# A helical minibinder against the putative nuclease HARBI1

The target, from the putative nuclease HARBI1 of Pleurodeles waltl, has the sequence: MLASGSFQTTCALVSGISQPSFSAFLPKVLDAIISLTLRHICFPNTQQKQQETKQGFYQIHGFPHVLGAIDCTHVRIVPPAATKHLYRNRKHTHSINVQAIVDHRGFITNIMAKYPGSVHDSFIFRHCTINQHFQDGRYGNGLLVADQGYGIQPWIMTPFANPSTASERAYNEAHRRTGTIVERTFGIL

The starting design, an 87-residue minibinder, has the sequence: GRRRRRRRRELRREIKELKREKKELLKELEKLMKKLKKAMKKNKNDGDKKKERKKLEEMYQILTFLKTIVKIIFNIILRNLWKEINQ

This is the structural model for those sequences.
């Protein structure tokens, strides 16, 4: 599944900027990126694939109904000089803020890689296509495991900030084990 | 067995093809970025072309961003394919 919002926004910007070579080449690049993403970065889109993913997360981490772990990571860049401040992140380096969803095997199954490093994770998720697909009911009772910085949605599972019961602590431990998969995956980016 | 070995060979061929496609796409991006940079340099000394120079600068910035996006997307896909081989 393509994170269509990021590429469509880029397309809209360049459609307003006309130079013959640029106008001819840019759609070719965007189409190639979109085509590759659709073929190779696939969120489970059938009931069978969704059930396999849910079972995998349950067997490994004890979390039922999970379709993925979602988080953002910063990928360092050499920023454009004129807009350098847009890419400056909280740690004072320059980056793109990349949202990804990782399955129980460590495969990346969804990606959003269009935002400069100054953009918060909650803004990225609020405006991403996968969030809209969850809103539309495409994934039934499926859930995403996310850190506390993600916004409140019925399909987003975040840890308890101050766990006070044994069951809340057990939930947070399962959440932490699930998040470890995402951290290991992002360590390679 | 034999199905897994055939699948691994197919994945390795796909990885080679994707690496070639990545290289070719980045080369085309860099070529266009060089053309824009030359055009920006020529217009820098002509005050009457301030709007055109600013538009070229925006295009260059967009291409720089796209170059990074291409690298990220290809690296993710190649990683997923290598992970499938080692599975």
């Amino acid at each position: 599944m393509l994170a269509s919002g990021s590429f469509q926004t880029t397309c809209a910007l360049v459609s307003g900027i006309s130079q013959p070579s640029f106008s001819a080449f840019l759609p070719k690049v965007l189409d190639a990126i979109i085509s590759l993403t659709l073929r190779h970065i696939c969120f489970p889109n059938t009931q069978q694939k969704q059930q396999e993913t849910k079972q995998g997360f349950y067997q490994i981490h004890g979390f039922p109904h999970v379709l993925g772990a979602i988080d953002c990571t910063h990928v360092r860049i050499v920023p454009p000089a004129a807009t350098k401040h847009l890419y400056r992140n909280r740690k004072h380096t320059h980056s793109i803020n990349v949202q990804a969803i990782v399955d129980h095997r460590g495969f990346i199954t969804n990606i959003m890689a269009k935002y400069p490093g100054s953009v918060h994770d909650s803004f990225i998720f609020r405006h991403c296509t996968i969030n809209q697909h969850f809103q539309d009911g495409r994934y039934g009772n499926g859930l995403l495991v996310a850190d506390q910085g993600y916004g409140i949605q019925p399909w987003i599972m975040t840890p308890f900030a101050n766990p006070s019961t044994a069951s809340e602590r057990a939930y947070n431990e399962a959440h932490r084990r699930t998040g470890t998969i995402v951290e290991r995956t992002f360590g390679i980016l | 067995g034999r199905r897994r070995r055939r699948r691994r060979r197919e994945l390795r061929r796909e990885i080679k093809e994707l690496k070639r496609e990545k290289k070719e796409l980045l080369k085309e991006l860099e070529k266009l970025m060089k053309k824009l940079k030359k055009a920006m340099k020529k217009n820098k000394n002509d005050g009457d072309k301030k709007k055109e120079r600013k538009k070229l600068e925006e295009m260059y910035q967009i291409l720089t961003f796209l170059k990074t996006i291409v690298k990220i997307i290809f690296n993710i896909i190649l990683r997923n394919l290598w992970k499938e081989i080692n599975q």

The site is largely hydrophobic. The binder's first helix lies against target F25, V29, L36 and H40. Its second helix runs from target I17 and F22, across a central patch around I33, I41 and I111, to the R105–I108 loop. All structures here are computed, and every verdict on binding is a prediction drawn from a modelled interface, not a measurement. Each variant is compared with the reference, the best design up to that point, and its changes are numbered along the binder.

## The flanks of the site

The variant M59->K/Q87->D leaves the prediction essentially unchanged. In the second helix, M59 lies against target I17, Q19 and F22, whereas lysine keeps only F22. At the C terminus, aspartate merely grazes target R105 and F107, loosening the contact that glutamine makes with F107. The starting design remains the reference.

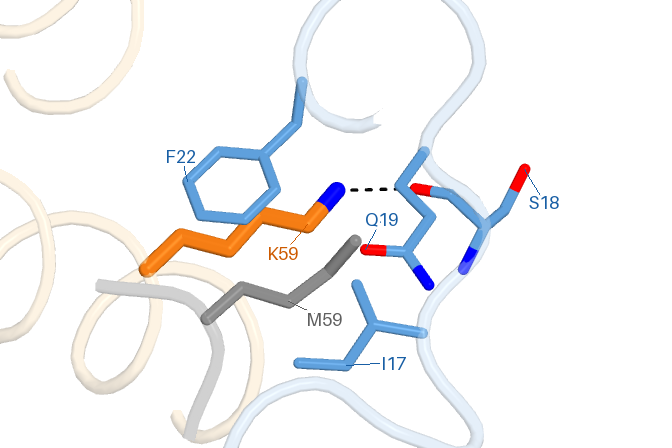
M59->K near target I17, S18, Q19 and F22, with the old side chain in gray, the new one in orange and the target's residues in blue. Here and below, any dashes link polar atoms that lie close in one sampled model; a bond that most other predictions lack is treated as absent in the text.

With N80->F/K83->S, the modelled interface deteriorates sharply. Late in the second helix, N80 hydrogen-bonds to the backbone of target I108, and K83 to that of R105. Phenylalanine rests on target F107 and I108 but cannot supply the bond, and serine makes no lasting contact. Nonpolar contact probably fails to replace the polar attachment to this loop, though the two changes cannot be separated.

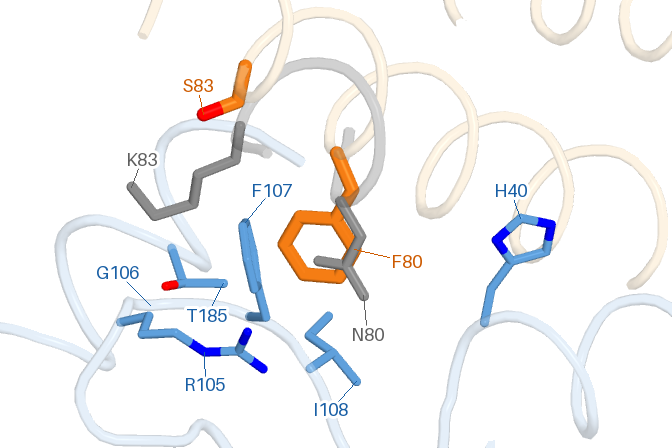
N80->F/K83->S with target H40, R105, G106, F107, I108 and T185.

F65->V/L81->M is predicted to be harmless, without gain. Midway along the second helix, the smaller valine gives up target I96 and K114, keeps Y87 and picks up P80. Methionine at 81 loses the leucine's faint contact with target H40. An aromatic ring therefore seems dispensable at 65.

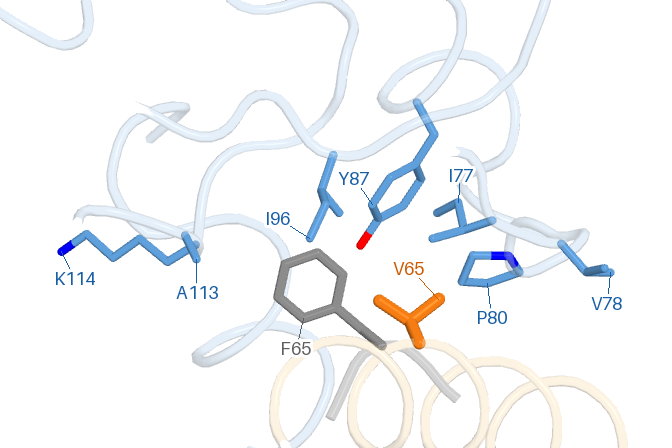
F65->V among target I77, V78, P80, Y87, I96, A113 and K114.

L18->Y/L81->F is far less likely to bind, by the model. In the reference, L18 of the first helix rests on target L36, and L81 sits near H40. The variant has no reliable modelled placement, so its contacts cannot be read. The larger rings may crowd this corner or disturb the pairing of the binder's helices.

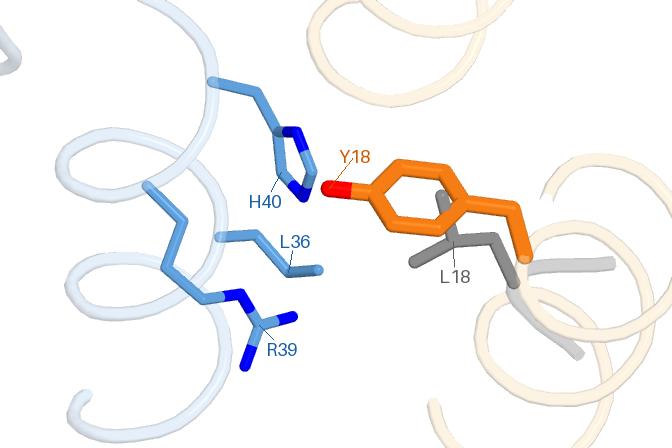
L18->Y near target L36, R39 and H40.

## The central patch and its surroundings

Q61->M/I72->L comes out ahead in the prediction and becomes the reference. Both changes lie in the second helix. Q61 touches only target P80, while methionine also reaches T83 and Y87. At 72, leucine exchanges the isoleucine's contact with target V75 for V98, I111 and L189. Both side chains plausibly bury more nonpolar surface, but neither can be credited alone.

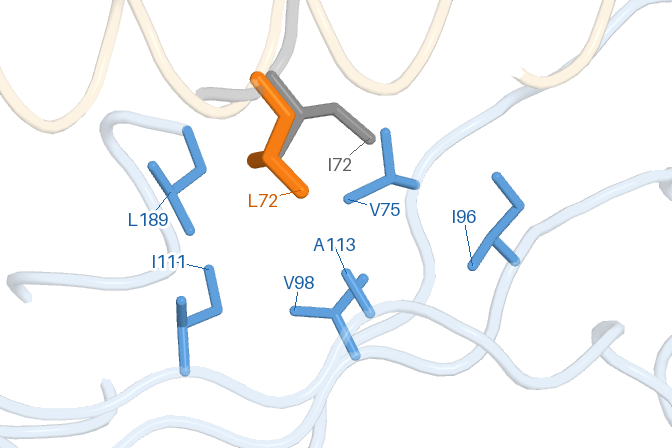
I72->L among target V75, I96, V98, I111, A113 and L189.

For L32->E/K83->L, the modelled interface improves, and both changes are carried into a new reference. In the first helix, glutamate keeps the leucine's contact with target F25 but loses F22. Leucine at 83 retains target F107 and gives up G106 and the hydrogen bond to R105. Leucine may suit the F107 ring, but the contacts do not account for the gain.

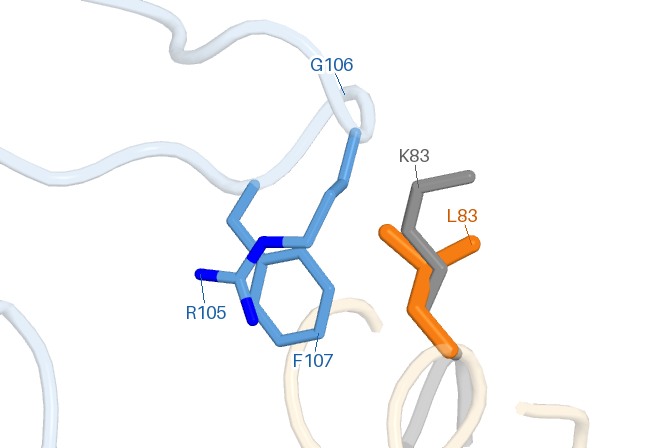
K83->L beside target R105, G106 and F107.

G1->S/R53->F makes no appreciable difference to the prediction. Neither the N terminus nor position 53 in the second helix holds a contact with the target, before or after, so the added ring has no partner there.

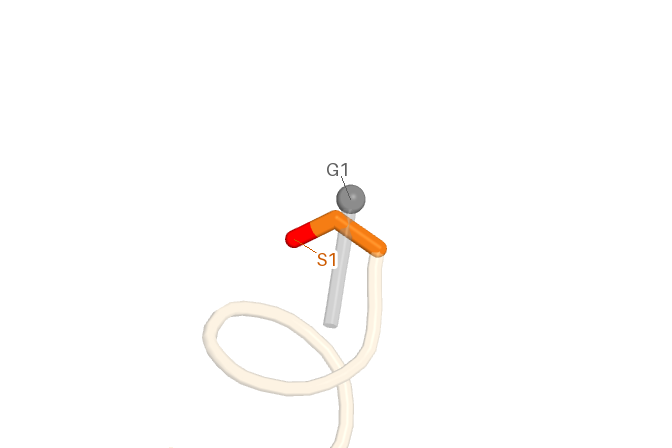
G1->S, with no target residue close enough to be drawn.

I73->S/I77->M is predicted to weaken binding greatly. In the second helix, I73 rests on target I111, and serine touches F7 instead. Methionine at 77 keeps target L36 and H40 but trades I41 for T37. A small polar group probably fills the hydrophobic centre poorly, although the methionine may share the blame.

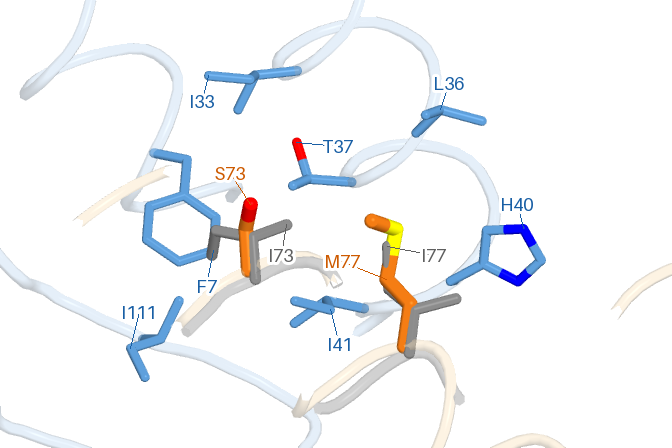
I73->S/I77->M with target F7, I33, L36, T37, H40, I41 and I111.

L56->A/L72->P falls far behind in the prediction. L56, early in the second helix, only brushes target Q19, and alanine makes no steady contact. Proline loses the leucine's packing against target V98, I111 and L189, merely grazing V75 and L189. Lacking a backbone amide hydrogen, it may also distort the helix, which makes it the likelier cause.

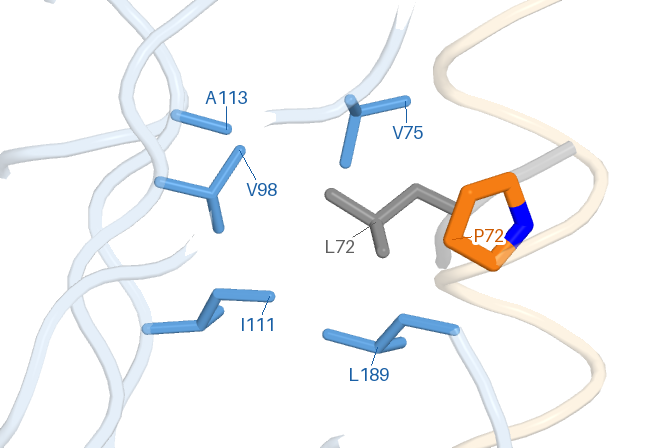
L72->P among target V75, V98, I111, A113 and L189.

E32->M/Y60->W is about as likely to bind as the reference, by the model. Methionine extends the contact at 32 from target F25 to S21 and F22, while tryptophan in the second helix lies on target P80 just as tyrosine does. The added nonpolar surface brings no evident return, and the reference stands.

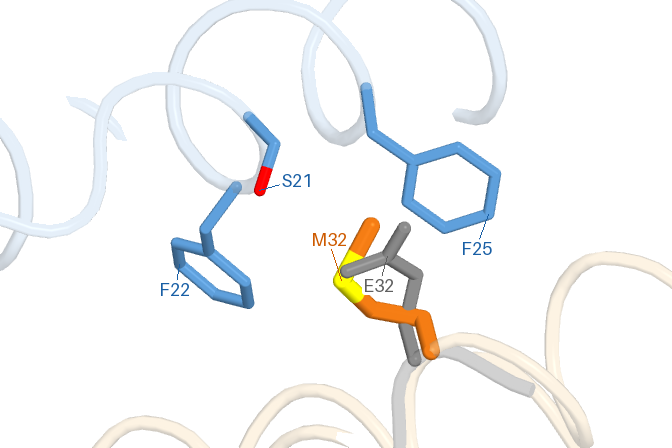
E32->M beside target S21, F22 and F25.

The modelled interface also holds steady with E32->K/I62->H. Lysine touches target F22 as well as F25, and histidine in the second helix exchanges the isoleucine's contacts with target V14 and L26 for L13. Since the charge at 32 reverses with little net effect, the hydrocarbon stem against F25 may matter more than the tip.

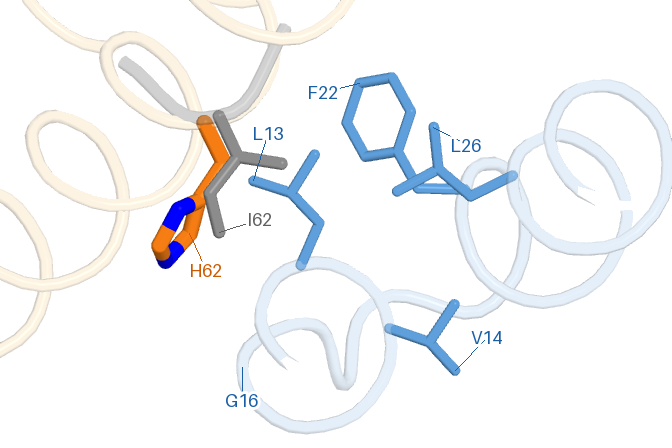
I62->H near target L13, V14, G16, F22 and L26.

E57->M/I73->N is predicted to be very harmful. E57, in the second helix, has only a faint contact with target P80 and A82, which methionine loses. Asparagine at 73 touches target I33 instead of I111. As with serine, a polar side chain here accompanies a large decline, suggesting a need for hydrophobic packing, though neither is tested alone.

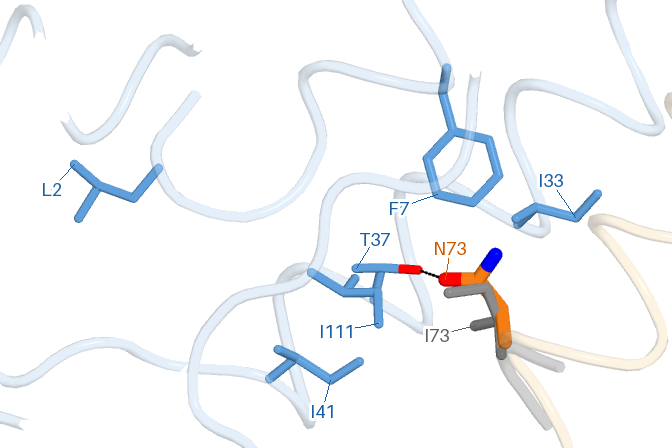
I73->N among target L2, F7, I33, T37, I41 and I111.

V70->E/N80->Y is much less likely to bind, by the model, and yields no trustworthy pose. In the reference, V70 of the second helix rests on target I33, where a carboxylate would probably be costly to bury. Tyrosine, like phenylalanine earlier, removes the amide with which N80 bonds to the backbone of target I108. Either change could be responsible.

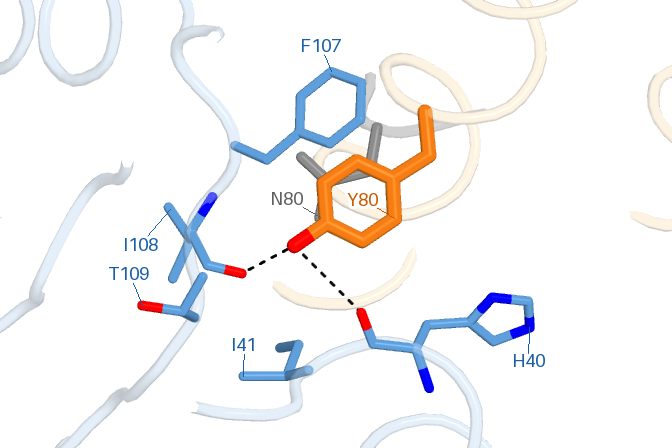
N80->Y near target H40, I41, F107, I108 and T109.

## The first helix and the surface around the target's F107 loop

L29->Q/L81->M comes out behind in the prediction. In the first helix, glutamine still touches target F25, as leucine does. Methionine loosens the contact that L81 now makes with target H40, and binder E14 loses its hydrogen bond to that histidine. Because L81->M was tolerated in an earlier background, the polar glutamine against an aromatic ring is the more probable cause, though this remains an inference.

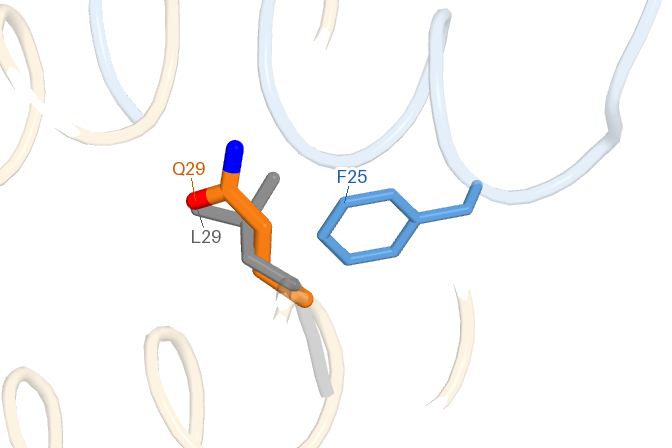
L29->Q beside target F25.

I76->W/L83->Q is predicted to weaken binding. In the second helix, I76 sits among target I41, I108, I111 and L189, and tryptophan loses I41 while adding V98, A100 and F186. Glutamine at 83 still touches target F107. Further back along the helix, binder Y60, M61 and T68 lose contacts, so the bulky ring may shift the helix; the more polar residue at 83 may also contribute.

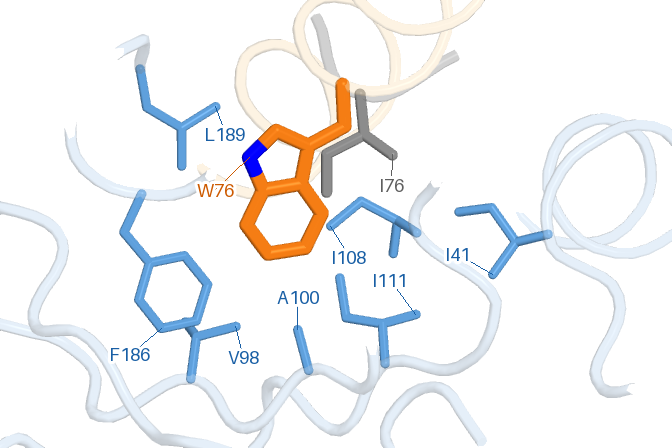
I76->W among target I41, V98, A100, I108, I111, F186 and L189.

E32->K/Q87->L is predicted to be neither helpful nor harmful. Lysine again lies against target F22 and F25, and the terminal leucine settles on F107, which glutamine only skims in this reference. A firmer contact at the end of the chain seems to add little.

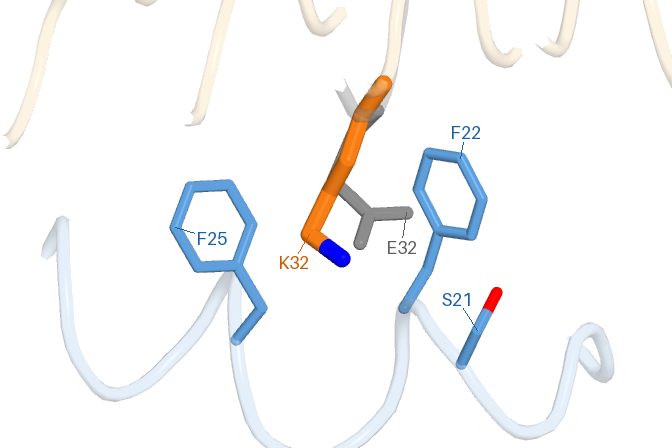
E32->K beside target S21, F22 and F25.

E14->M/E57->A draws level with the reference in the prediction. In the first helix, methionine gives up the glutamate's hydrogen bond to target H40 and scarcely reaches that residue. Position 57, formerly in light contact with target P80 and A82, gains a backbone hydrogen bond to Y87. The bond to H40 appears dispensable, unless the new one compensates for it.

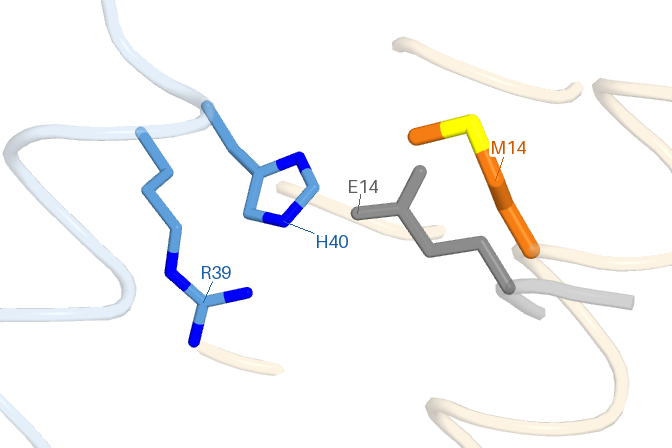
E14->M near target R39 and H40.

## The interface as a whole

The best design carries L32->E/Q61->M/I72->L/K83->L. It is far more likely to bind than the starting design, by the model, and its interface is predicted with confidence.

Its sequence is: GRRRRRRRRELRREIKELKREKKELLKELEKEMKKLKKAMKKNKNDGDKKKERKKLEEMYMILTFLKTIVKLIFNIILRNLWLEINQ

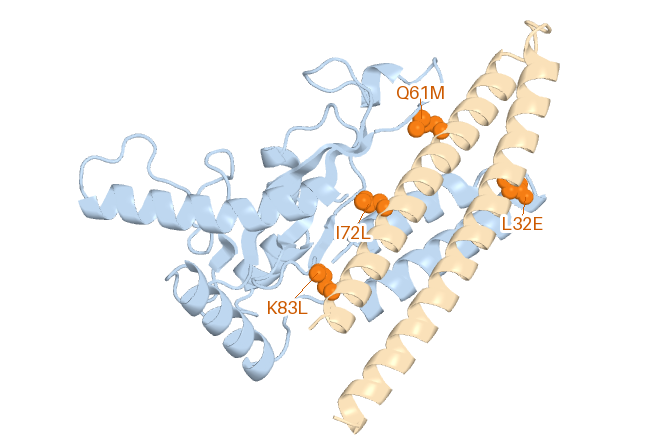
The whole final complex, with the target in pale blue, the binder in pale orange and the side chains that differ from the start as orange spheres.

Because the changes come in pairs, preferences at single positions are inferred. The predictions favor an unbroken second helix with a face of medium-sized aliphatic side chains: V70 against target I33, L72 against V98, I111 and L189, I73 against I111, and I76 and I77 around I41. At the target's loop, they favor asparagine at binder position 80, bonded to the I108 backbone, while binder R79 bonds to target G106 and T185 in the final model. Methionine at 61, reaching target T83 and Y87, and leucine at 83, on target F107, each belong to a favored pair. In the first helix, leucine at 29 appears to suit target F25.

Binder positions 1, 14, 32, 53, 57, 59, 60, 62, 65 and 87 each accept at least one substitution with little predicted effect. The predictions argue against polar or charged residues at 70 and 73, proline at 72, tryptophan at 76, and aromatic rings at 80 or at 18 and 81 together. On this target, they favor a close aliphatic fit in the central patch, with the hydrogen bond from N80 to the loop backbone preserved.